Reading Mutations at an Antibody Interface

The target is an Hpt domain-containing protein from Roseinatronobacter: MIAQLYEETRLDELLSLGGAELRDHFLADIQRCQAQLTQSMTFAASDQRQGLEQSRRVLHELRGISLTIGAAPLVKLCAEAEAYCDMGSLQDVIDRHADILTMCAALSDRISAHSAGLS

The starting antibody Fv, numbered sequentially along each chain, is: VH: QVHLVQSGAEVKEPGSSVTVSCKASGGSLRYQIMSWVRQAPGQGLEWMGGILPVLSPTTSAQRFQGRVTFTADESTTTVYMDLSSLRSDDTAVYYCARPDSGFDSFDSSSFGYYAVSWGQGTLVTVSS VL: EIVMTQSPATLSLSSGERATLSCRASRSIGNNLAWYQQKPGQAPRLLIYDASTRATGFSARFAGSGSGTEFTLTISSLQSEDSAIYYCQQNNSVIRLTFGQGTKVEIK

Here is the predicted structure of the unmutated complex.
Amino acid sequence: MIAQLYEETRLDELLSLGGAELRDHFLADIQRCQAQLTQSMTFAASDQRQGLEQSRRVLHELRGISLTIGAAPLVKLCAEAEAYCDMGSLQDVIDRHADILTMCAALSDRISAHSAGLS
Amino acid sequence: QVHLVQSGAEVKEPGSSVTVSCKASGGSLRYQIMSWVRQAPGQGLEWMGGILPVLSPTTSAQRFQGRVTFTADESTTTVYMDLSSLRSDDTAVYYCARPDSGFDSFDSSSFGYYAVSWGQGTLVTVSS
Amino acid sequence: EIVMTQSPATLSLSSGERATLSCRASRSIGNNLAWYQQKPGQAPRLLIYDASTRATGFSARFAGSGSGTEFTLTISSLQSEDSAIYYCQQNNSVIRLTFGQGTKVEIK
């Protein structure tokens, strides 16, 4: 059985409120968070403190988006990585970075294909 | 941890309107549904509706449709509830509430969408 | 719409007794059920989520159980600070919430 990436009925309900424009905002902001996280993690090689602080802010935002659409695995990963940013544990954040990006990409693909709730 | 602070108590005349504000601190407002729940004296909790600040779509309980309006201001992290055509049975404490992804455990396999953070409540009294 | 029905309306017990509160949903909600505790003059506090998971800050004396349409909150060995009204709430819909009417727990 394929693991659930998000709650389809929750997304259906949200899109019944905000339509395709809301879906497009979710997609744009997830993709922006992916890019910003990669950028801040790269910057952490030059300035660990500032790179981790920037990464923390992005992870916090991504966690909030994920919670709302019911993407429980991504909520968990973001929360863990966010906590490691607070502890200054760069390697632990690096260890989770690829999984976070993979889940963001899968979630974006699924949201892009989502049509239920829009009619 | 998100903290929700509401505007102060109000005394209103029948037929007037009231606006209750709810300011969030310590977290993003943009993608979190802010719910409004009221409680008349000696009564239970009654869901009124909610707003998702991104694009500000709203939903409301049928009994309040036409009388309640929800708005959000992301720049001040504040949401508003406006209730019009007030009558004596609108006397209640009005709460804002929202989900919070700040559970203490990382091992949860499911995050329900529960009202974790509540404002302190705003008493609105409609004079008889 | 999902109707949540609580019983009893009031539960008066002595300190140390076991309190049992019931909540019934009008249709199956899986484990999408929360319990809230509300003391006089205070906002509700999340007590139990996902039917049986206790929120941080509550004693192990509080236990939630059930799934589908029938749910129970149990308080083992009732303390004076447990005097409150307890509400169940379904989370089967994120855009329409439904609360039970509440059960008042009193210490004799």
């Amino acid at each position: 059985m394929i693991a659930q990436l998000y709650e389809e009925t929750r997304l259906d309900e949200l899109l019944s409120l905000g339509g395709a424009e809301l879906r497009d905002h979710f997609l744009a902001d997830i993709q922006r968070c992916q890019a910003q996280l990669t950028q801040s993690m790269t910057f952490a090689a030059s300035d660990q403190r500032q790179g981790l602080e920037q990464s923390r802010r992005v992870l916090h935002e991504l966690r909030g988006i994920s919670l709302t659409i019911g993407a429980a695995p991504l909520v968990k990963l973001c929360a863990e990585a966010e906590a490691y940013c607070d502890m200054g544990s760069l390697q632990d954040v690096i260890d989770r970075h690829a999984d976070i990006l993979t889940m963001c990409a899968a979630l974006s693909d699924r949201i892009s294909a989502h049509s239920a709730g829009l009619s | 941890q998100v903290h929700l602070v509401q505007s102060g108590a109000e005394v209103k005349e029948p037929g007037s309107s009231v606006t209750v504000s709810c300011k969030a601190s310590g977290g993003s407002l943009r993608y979190q549904i802010m719910s409004w729940v009221r409680q008349a004296p000696g009564q239970g909790l009654e869901w009124m509706g909610g707003i998702l600040p991104v694009l500000s779509p709203t939903t409301s309980a049928q009994r309040f449709q036409g009388r309640v309006t929800f708005t959000a201001d992301e720049s001040t992290t504040t949401v508003y509830m406006d209730l019009s055509s007030l009558r004596s049975d609108d006397t209640a404490v009005y709460y804002c509430a929202r989900p919070d992804s700040g559970f203490d455990s990382f091992d949860s396999s499911s995050f329900g969408y529960y009202a974790v953070s509540w404002g302190q409540g705003t008493l609105v009294t409609v004079s008889s | 719409e999902i109707v949540m029905t609580q019983s009893p309306a009031t539960l008066s017990l002595s300190s140390g007794e076991r309190a049992t509160l019931s909540c019934r949903a009008s249709r199956s909600i899986g484990n999408n059920l929360a319990w809230y505790q509300q003391k006089p003059g205070q906002a509700p506090r999340l007590l139990i989520y996902d039917a049986s998971t206790r929120a941080t800050g509550f004693s192990a004396r509080f236990a939630g159980s059930g799934s589908g349409t029938e749910f129970t909150l149990t308080i083992s060995s009732l303390q004076s600070e447990d005097s409150a009204i307890y509400y169940c709430q379904q989370n089967n819909s994120v855009i329409r919430l439904t609360f039970g009417q509440g059960t008042k727990v009193e210490i004799k």

Nothing here rests on binding measurements, and every structure and effect is a prediction.

Problem: With the starting design as the template, what does VH S101A+S108E do in CDR-H3?

Solution: It is predicted to be neutral, and the template stands. VH A101 still rests against target L67 but lacks the hydroxyl that hydrogen bonds to target R63. VH 108 goes from no stable contact to grazing target A3, A72 and K76. The lost hydrogen bond seems dispensable.

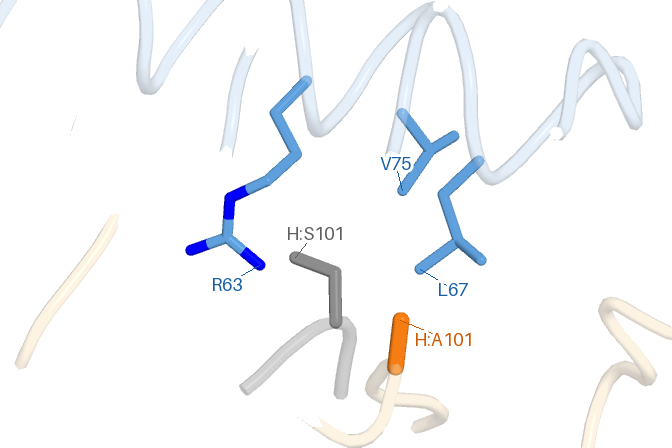
VH S101A beside target R63, L67 and V75, with the old side chain gray, the new one orange and target residues blue. Each close-up shows one of several predicted models, with close polar atoms joined by dashes; the text follows the consensus of the predictions, so the two can differ.

Problem: How does VH P57F+T59S fare in CDR-H2?

Solution: The calculation strongly disfavors it. VH P57 lies against target L17 and G18, whereas phenylalanine keeps only L17. VH 59, now a methyl group shorter, loses L17, and VL I95 loses target E13 and L17. Together the mutations appear to loosen the packing that both chains build around this leucine.

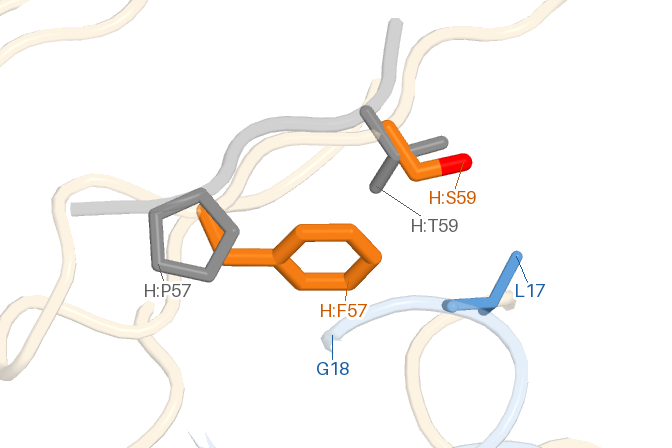
VH P57F+T59S with target L17 and G18.

Problem: What follows from VH S28R in CDR-H1, combined with VH L55F+P57N in CDR-H2?

Solution: The set is predicted to be strongly deleterious. In the template, VH S28 brushes target H60, VH L55 meets target E21, L22 and H25, and VH P57 covers target L17 and G18. The variant cannot be placed reliably, so its contacts offer no explanation. Losing the proline is a suspect, since the previous candidate also removes it.

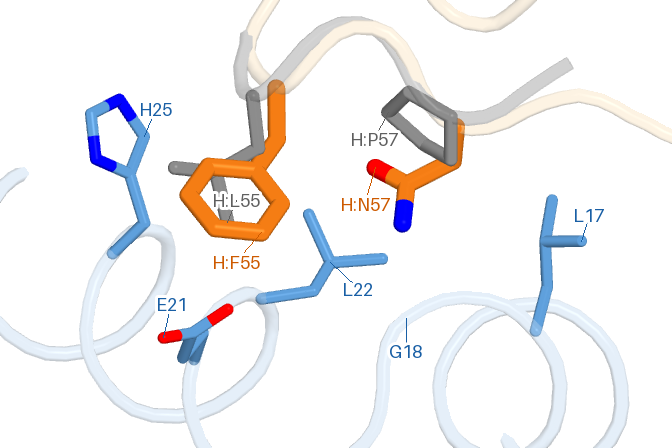
VH L55F+P57N near target L17, G18, E21, L22 and H25.

Problem: What happens when CDR-H3 receives VH S101D+F106Y+Y113L?

Solution: This candidate is expected to enhance affinity and becomes the template. VH 101 gives up its hydrogen bond to target R63 and its contact with L67, and only skims H60 and R63. VH 106 leaves target A79 and E80 for A83, while its new polar tip allows hydrogen bonds to target R56 and D86. VH L113 keeps target L67 and T68 and adds R10. A leucine plausibly suits this partly nonpolar patch, but the credit belongs to the set.

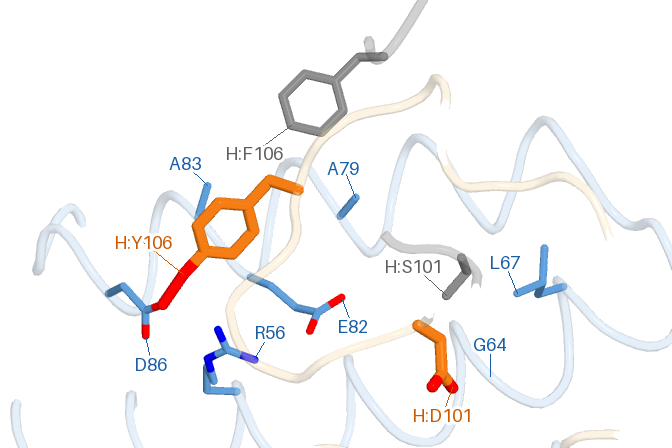
VH F106Y+S101D with target R56, L67, A79, A83 and D86, the old binder laid onto the new pose.

Problem: Consider VH V54Q in CDR-H2 alongside VH D101N+F111D in CDR-H3. What is the result?

Solution: The combination is strongly disfavored by the calculation. VH 54 loses target H25, and VH 101 loses its faint contacts. VH 111 trades target V75 for A72 and a backbone hydrogen bond to R10. Elsewhere, VH L113 slips off target T68, and VH R30 approaches the similarly charged target R32. Replacing two hydrophobic side chains with polar ones may cost more than the hydrogen bond returns.

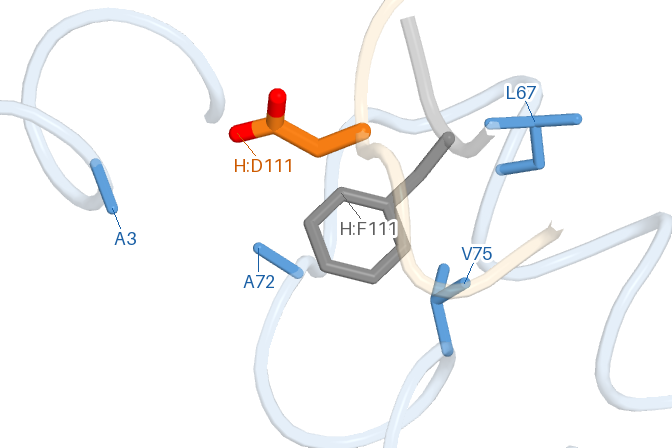
VH F111D among target A3, L67, A72 and V75.

Problem: What is the effect of VH Y31R in CDR-H1 together with VH L52H in CDR-H2?

Solution: The pair is expected to reduce affinity sharply, and no dependable binding geometry emerges. In the template, VH Y31 nestles against target F26, D29 and I65, hydrogen bonds to D29, and makes a backbone hydrogen bond with T68. VH L52 touches target L22. Charged or polar replacements probably suit these largely hydrophobic surroundings poorly, though either mutation could be responsible.

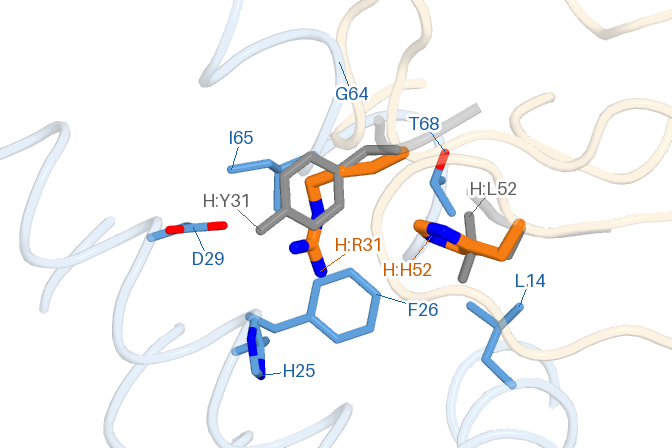
VH Y31R+L52H with target L14, F26, D29, I65 and T68, the variant laid onto the template's pose.

Problem: Does VH D104E+Y106F, in CDR-H3, make a difference?

Solution: It is predicted to be neutral and is not carried forward. Neither acidic residue at VH 104 engages the target. Phenylalanine at VH 106 drops the hydrogen bonds to target R56 and D86 and lies along A79, E80 and A83. Those bonds therefore look unnecessary.

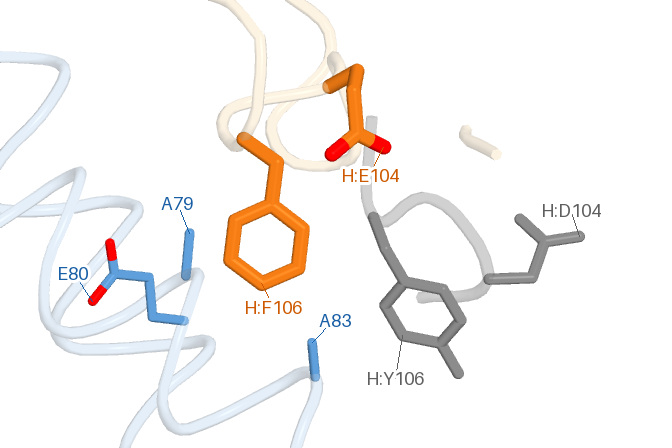
VH Y106F+D104E with target A79, E80 and A83, the old binder laid onto the new pose.

Problem: How do VH Y31N+Y106N and the CDR-L3 mutation VL I95V perform together?

Solution: They are predicted to be deleterious. VH N31 preserves the hydrogen bonds to target D29 and T68 and still touches I65, but no longer reaches F26. VH N106 has no lasting partner, while VL V95 retains target E13 and L17. Among nearby shifts, VH R30 gains a hydrogen bond to target H25 and VH L113 loses target T68. The missing aromatic surfaces are a likely cause, since polar contacts at VH 31 survive.

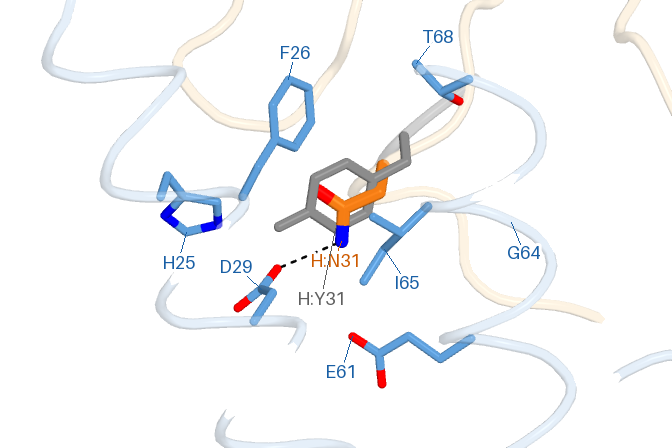
VH Y31N with target H25, F26, D29, I65 and T68.

Problem: What comes of pairing VH L55S in CDR-H2 with VH F111I in CDR-H3?

Solution: The calculation favors this candidate, which becomes the template. VH S55 keeps target E21 but releases L22 and H25. VH I111 leaves target V75, settles against G70 and A72, and forms a backbone hydrogen bond with R10. VH R30 also gains a hydrogen bond to target H25, although it nears R32, and VH L52 reaches target T68. Aspartate at VH 111 makes that same backbone bond in a disfavored candidate, so isoleucine's nonpolar shape may matter more. The serine's share cannot be separated.

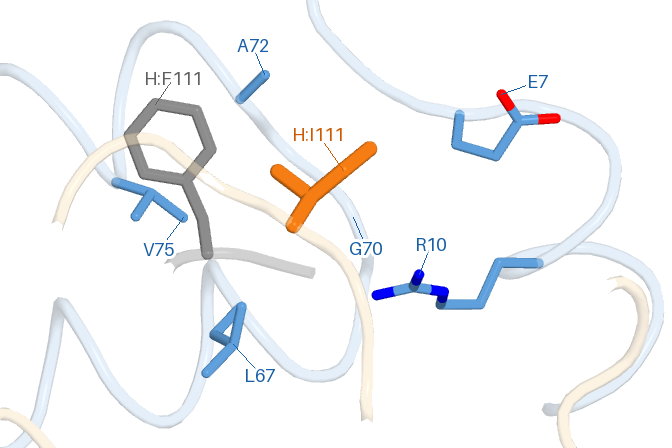
VH F111I with target R10, G70, A72 and V75.

Problem: What if VH D101S restores the original serine while VL I95T alters CDR-L3?

Solution: The predicted effect is neutral, leaving the template unchanged. VH 101 exchanges glancing contacts with target H60 and R63 for one with L67. VL T95 holds target L17 but loses E13, and VH L113 loses target T68. The negative charge at VH 101 apparently matters little.

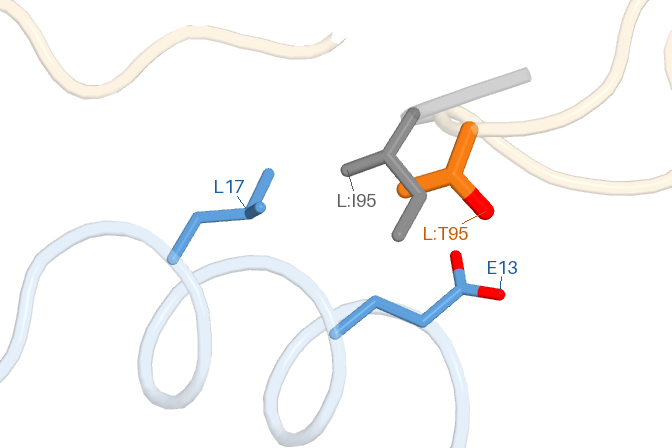
VL I95T beside target E13 and L17.

Problem: How does VH V54I in CDR-H2 combine with VL S93Y in CDR-L3?

Solution: The calculation finds little difference, and neither mutation is kept. The larger VH I54 adds target L22 and F26 to its contact with H25, while VL 93 loses its hydrogen bond to target E13. VH Y31 shifts from target H25 and F26 toward E61, and VL I95 picks up target L14. Gains and losses may cancel.

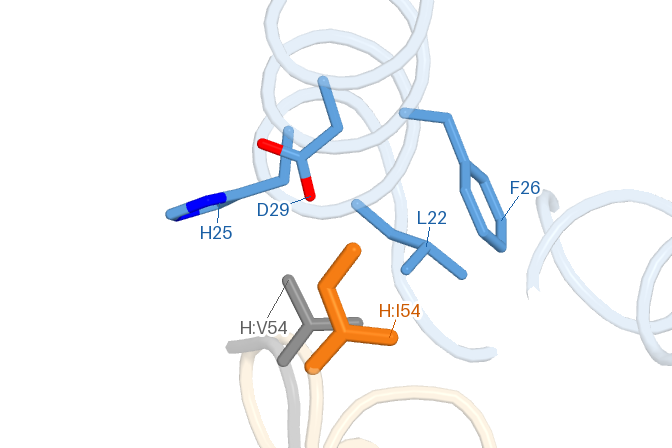
VH V54I with target L22, H25, F26 and D29.

Problem: What should we expect from VH S55G in CDR-H2 plus VH A115L in CDR-H3?

Solution: The pair is predicted to be beneficial and becomes the template. VH G55 only grazes target E21 and H25, and VH 115 has no stable target contact before or after, so direct contacts do not explain the gain. Elsewhere, VH Y31 exchanges target F26 and the H25 backbone for packing and a hydrogen bond with E61. VH D101 gains a backbone hydrogen bond to target R63, and VH R30 moves away from target R32. Glycine's flexibility or leucine's bulk may reseat the loops.

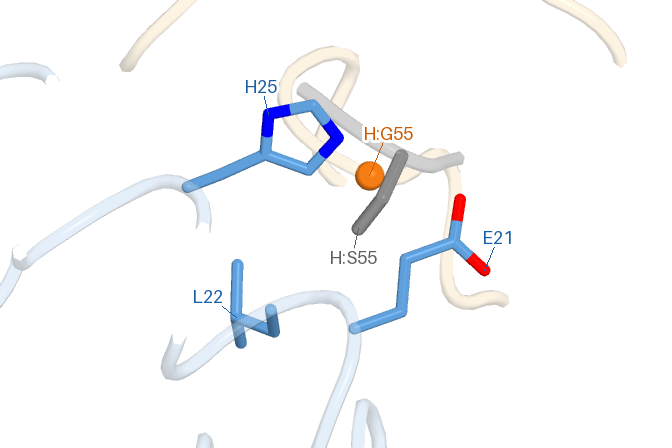
VH S55G near target E21, L22 and H25.

Problem: Where does the CDR-H3 pair VH Y106W+G112A lead?

Solution: Affinity is expected to stay about level, so the template remains. VH Y106 sits against target L67 in this template, whereas tryptophan meets A79. VH 112 swaps a light touch on target R10 for one on L67. VH 106 seems to accept different rings without a fixed partner.

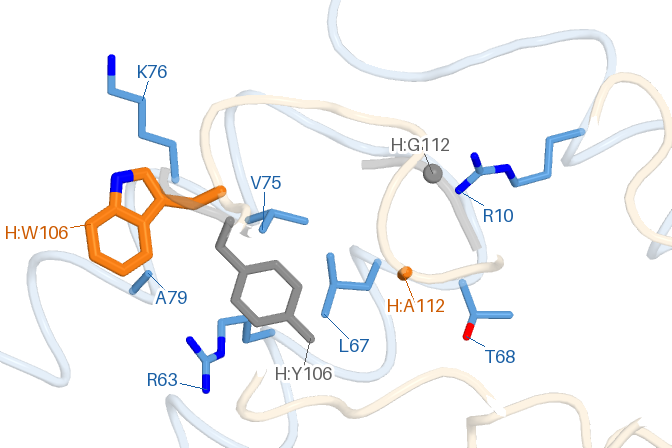
VH Y106W+G112A with target R10, R63, L67 and A79.

Problem: What does VH L52V+P57S in CDR-H2 do alongside VH Y106K in CDR-H3?

Solution: The set is expected to reduce affinity and is dropped. The shorter VH V52 merely brushes target L22 and L14. VH S57 keeps target L17 but loses G18, and VH K106 loses target L67. Each mutation thins the packing, which probably explains the result, though none is isolated.

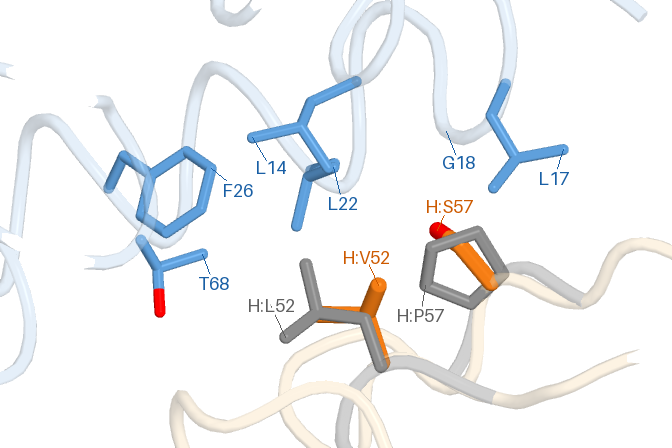
VH P57S+L52V with target L14, L17, G18 and L22.

The best design overall carries VH L55G+S101D+F106Y+F111I+Y113L+A115L. The calculation strongly favors it over the start and models its interface with confidence.

Its sequence is: VH: QVHLVQSGAEVKEPGSSVTVSCKASGGSLRYQIMSWVRQAPGQGLEWMGGILPVGSPTTSAQRFQGRVTFTADESTTTVYMDLSSLRSDDTAVYYCARPDDGFDSYDSSSIGLYLVSWGQGTLVTVSS VL: EIVMTQSPATLSLSSGERATLSCRASRSIGNNLAWYQQKPGQAPRLLIYDASTRATGFSARFAGSGSGTEFTLTISSLQSEDSAIYYCQQNNSVIRLTFGQGTKVEIK

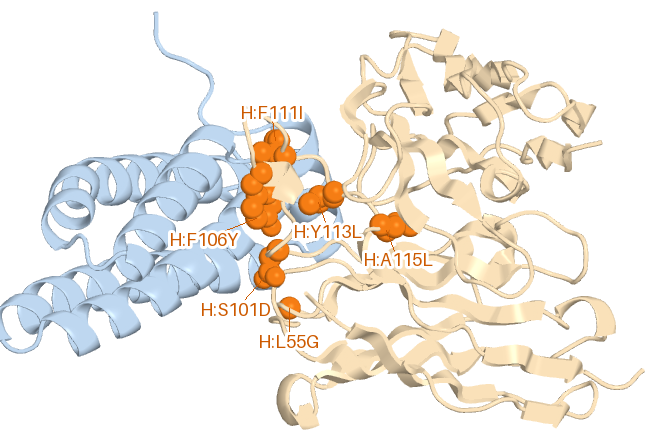
The final complex, with the target pale blue, the binder pale orange and side chains that differ from the start as orange spheres.

What does this target want from a binder? The predictions favor close, largely nonpolar packing on its helices, supported by polar contacts. VH Y31 supplies both, lying against target G64 and I65 and hydrogen bonding to D29 and E61, while VH R30 forms a salt bridge with target D29. CDR-H2 is favored with L52 against target L22, valine or isoleucine at VH 54 against target H25, P57 and T59 over target L17, and a small residue at VH 55.

In CDR-H3, the predictions favor aliphatic I111 and L113 around target R10, L67 and T68, with an aromatic ring at VH 106 and some freedom at VH 101. VL S93, V94 and I95 complete the interface at target R10, E13, L14 and L17, although VL 93 and 95 tolerate some change.

The calculation disfavors every candidate that replaces VH Y31, L52 or P57, removes the ring at VH 106, or puts polar side chains at VH 54 and 111. Because the mutations come in groups, these preferences remain inferences.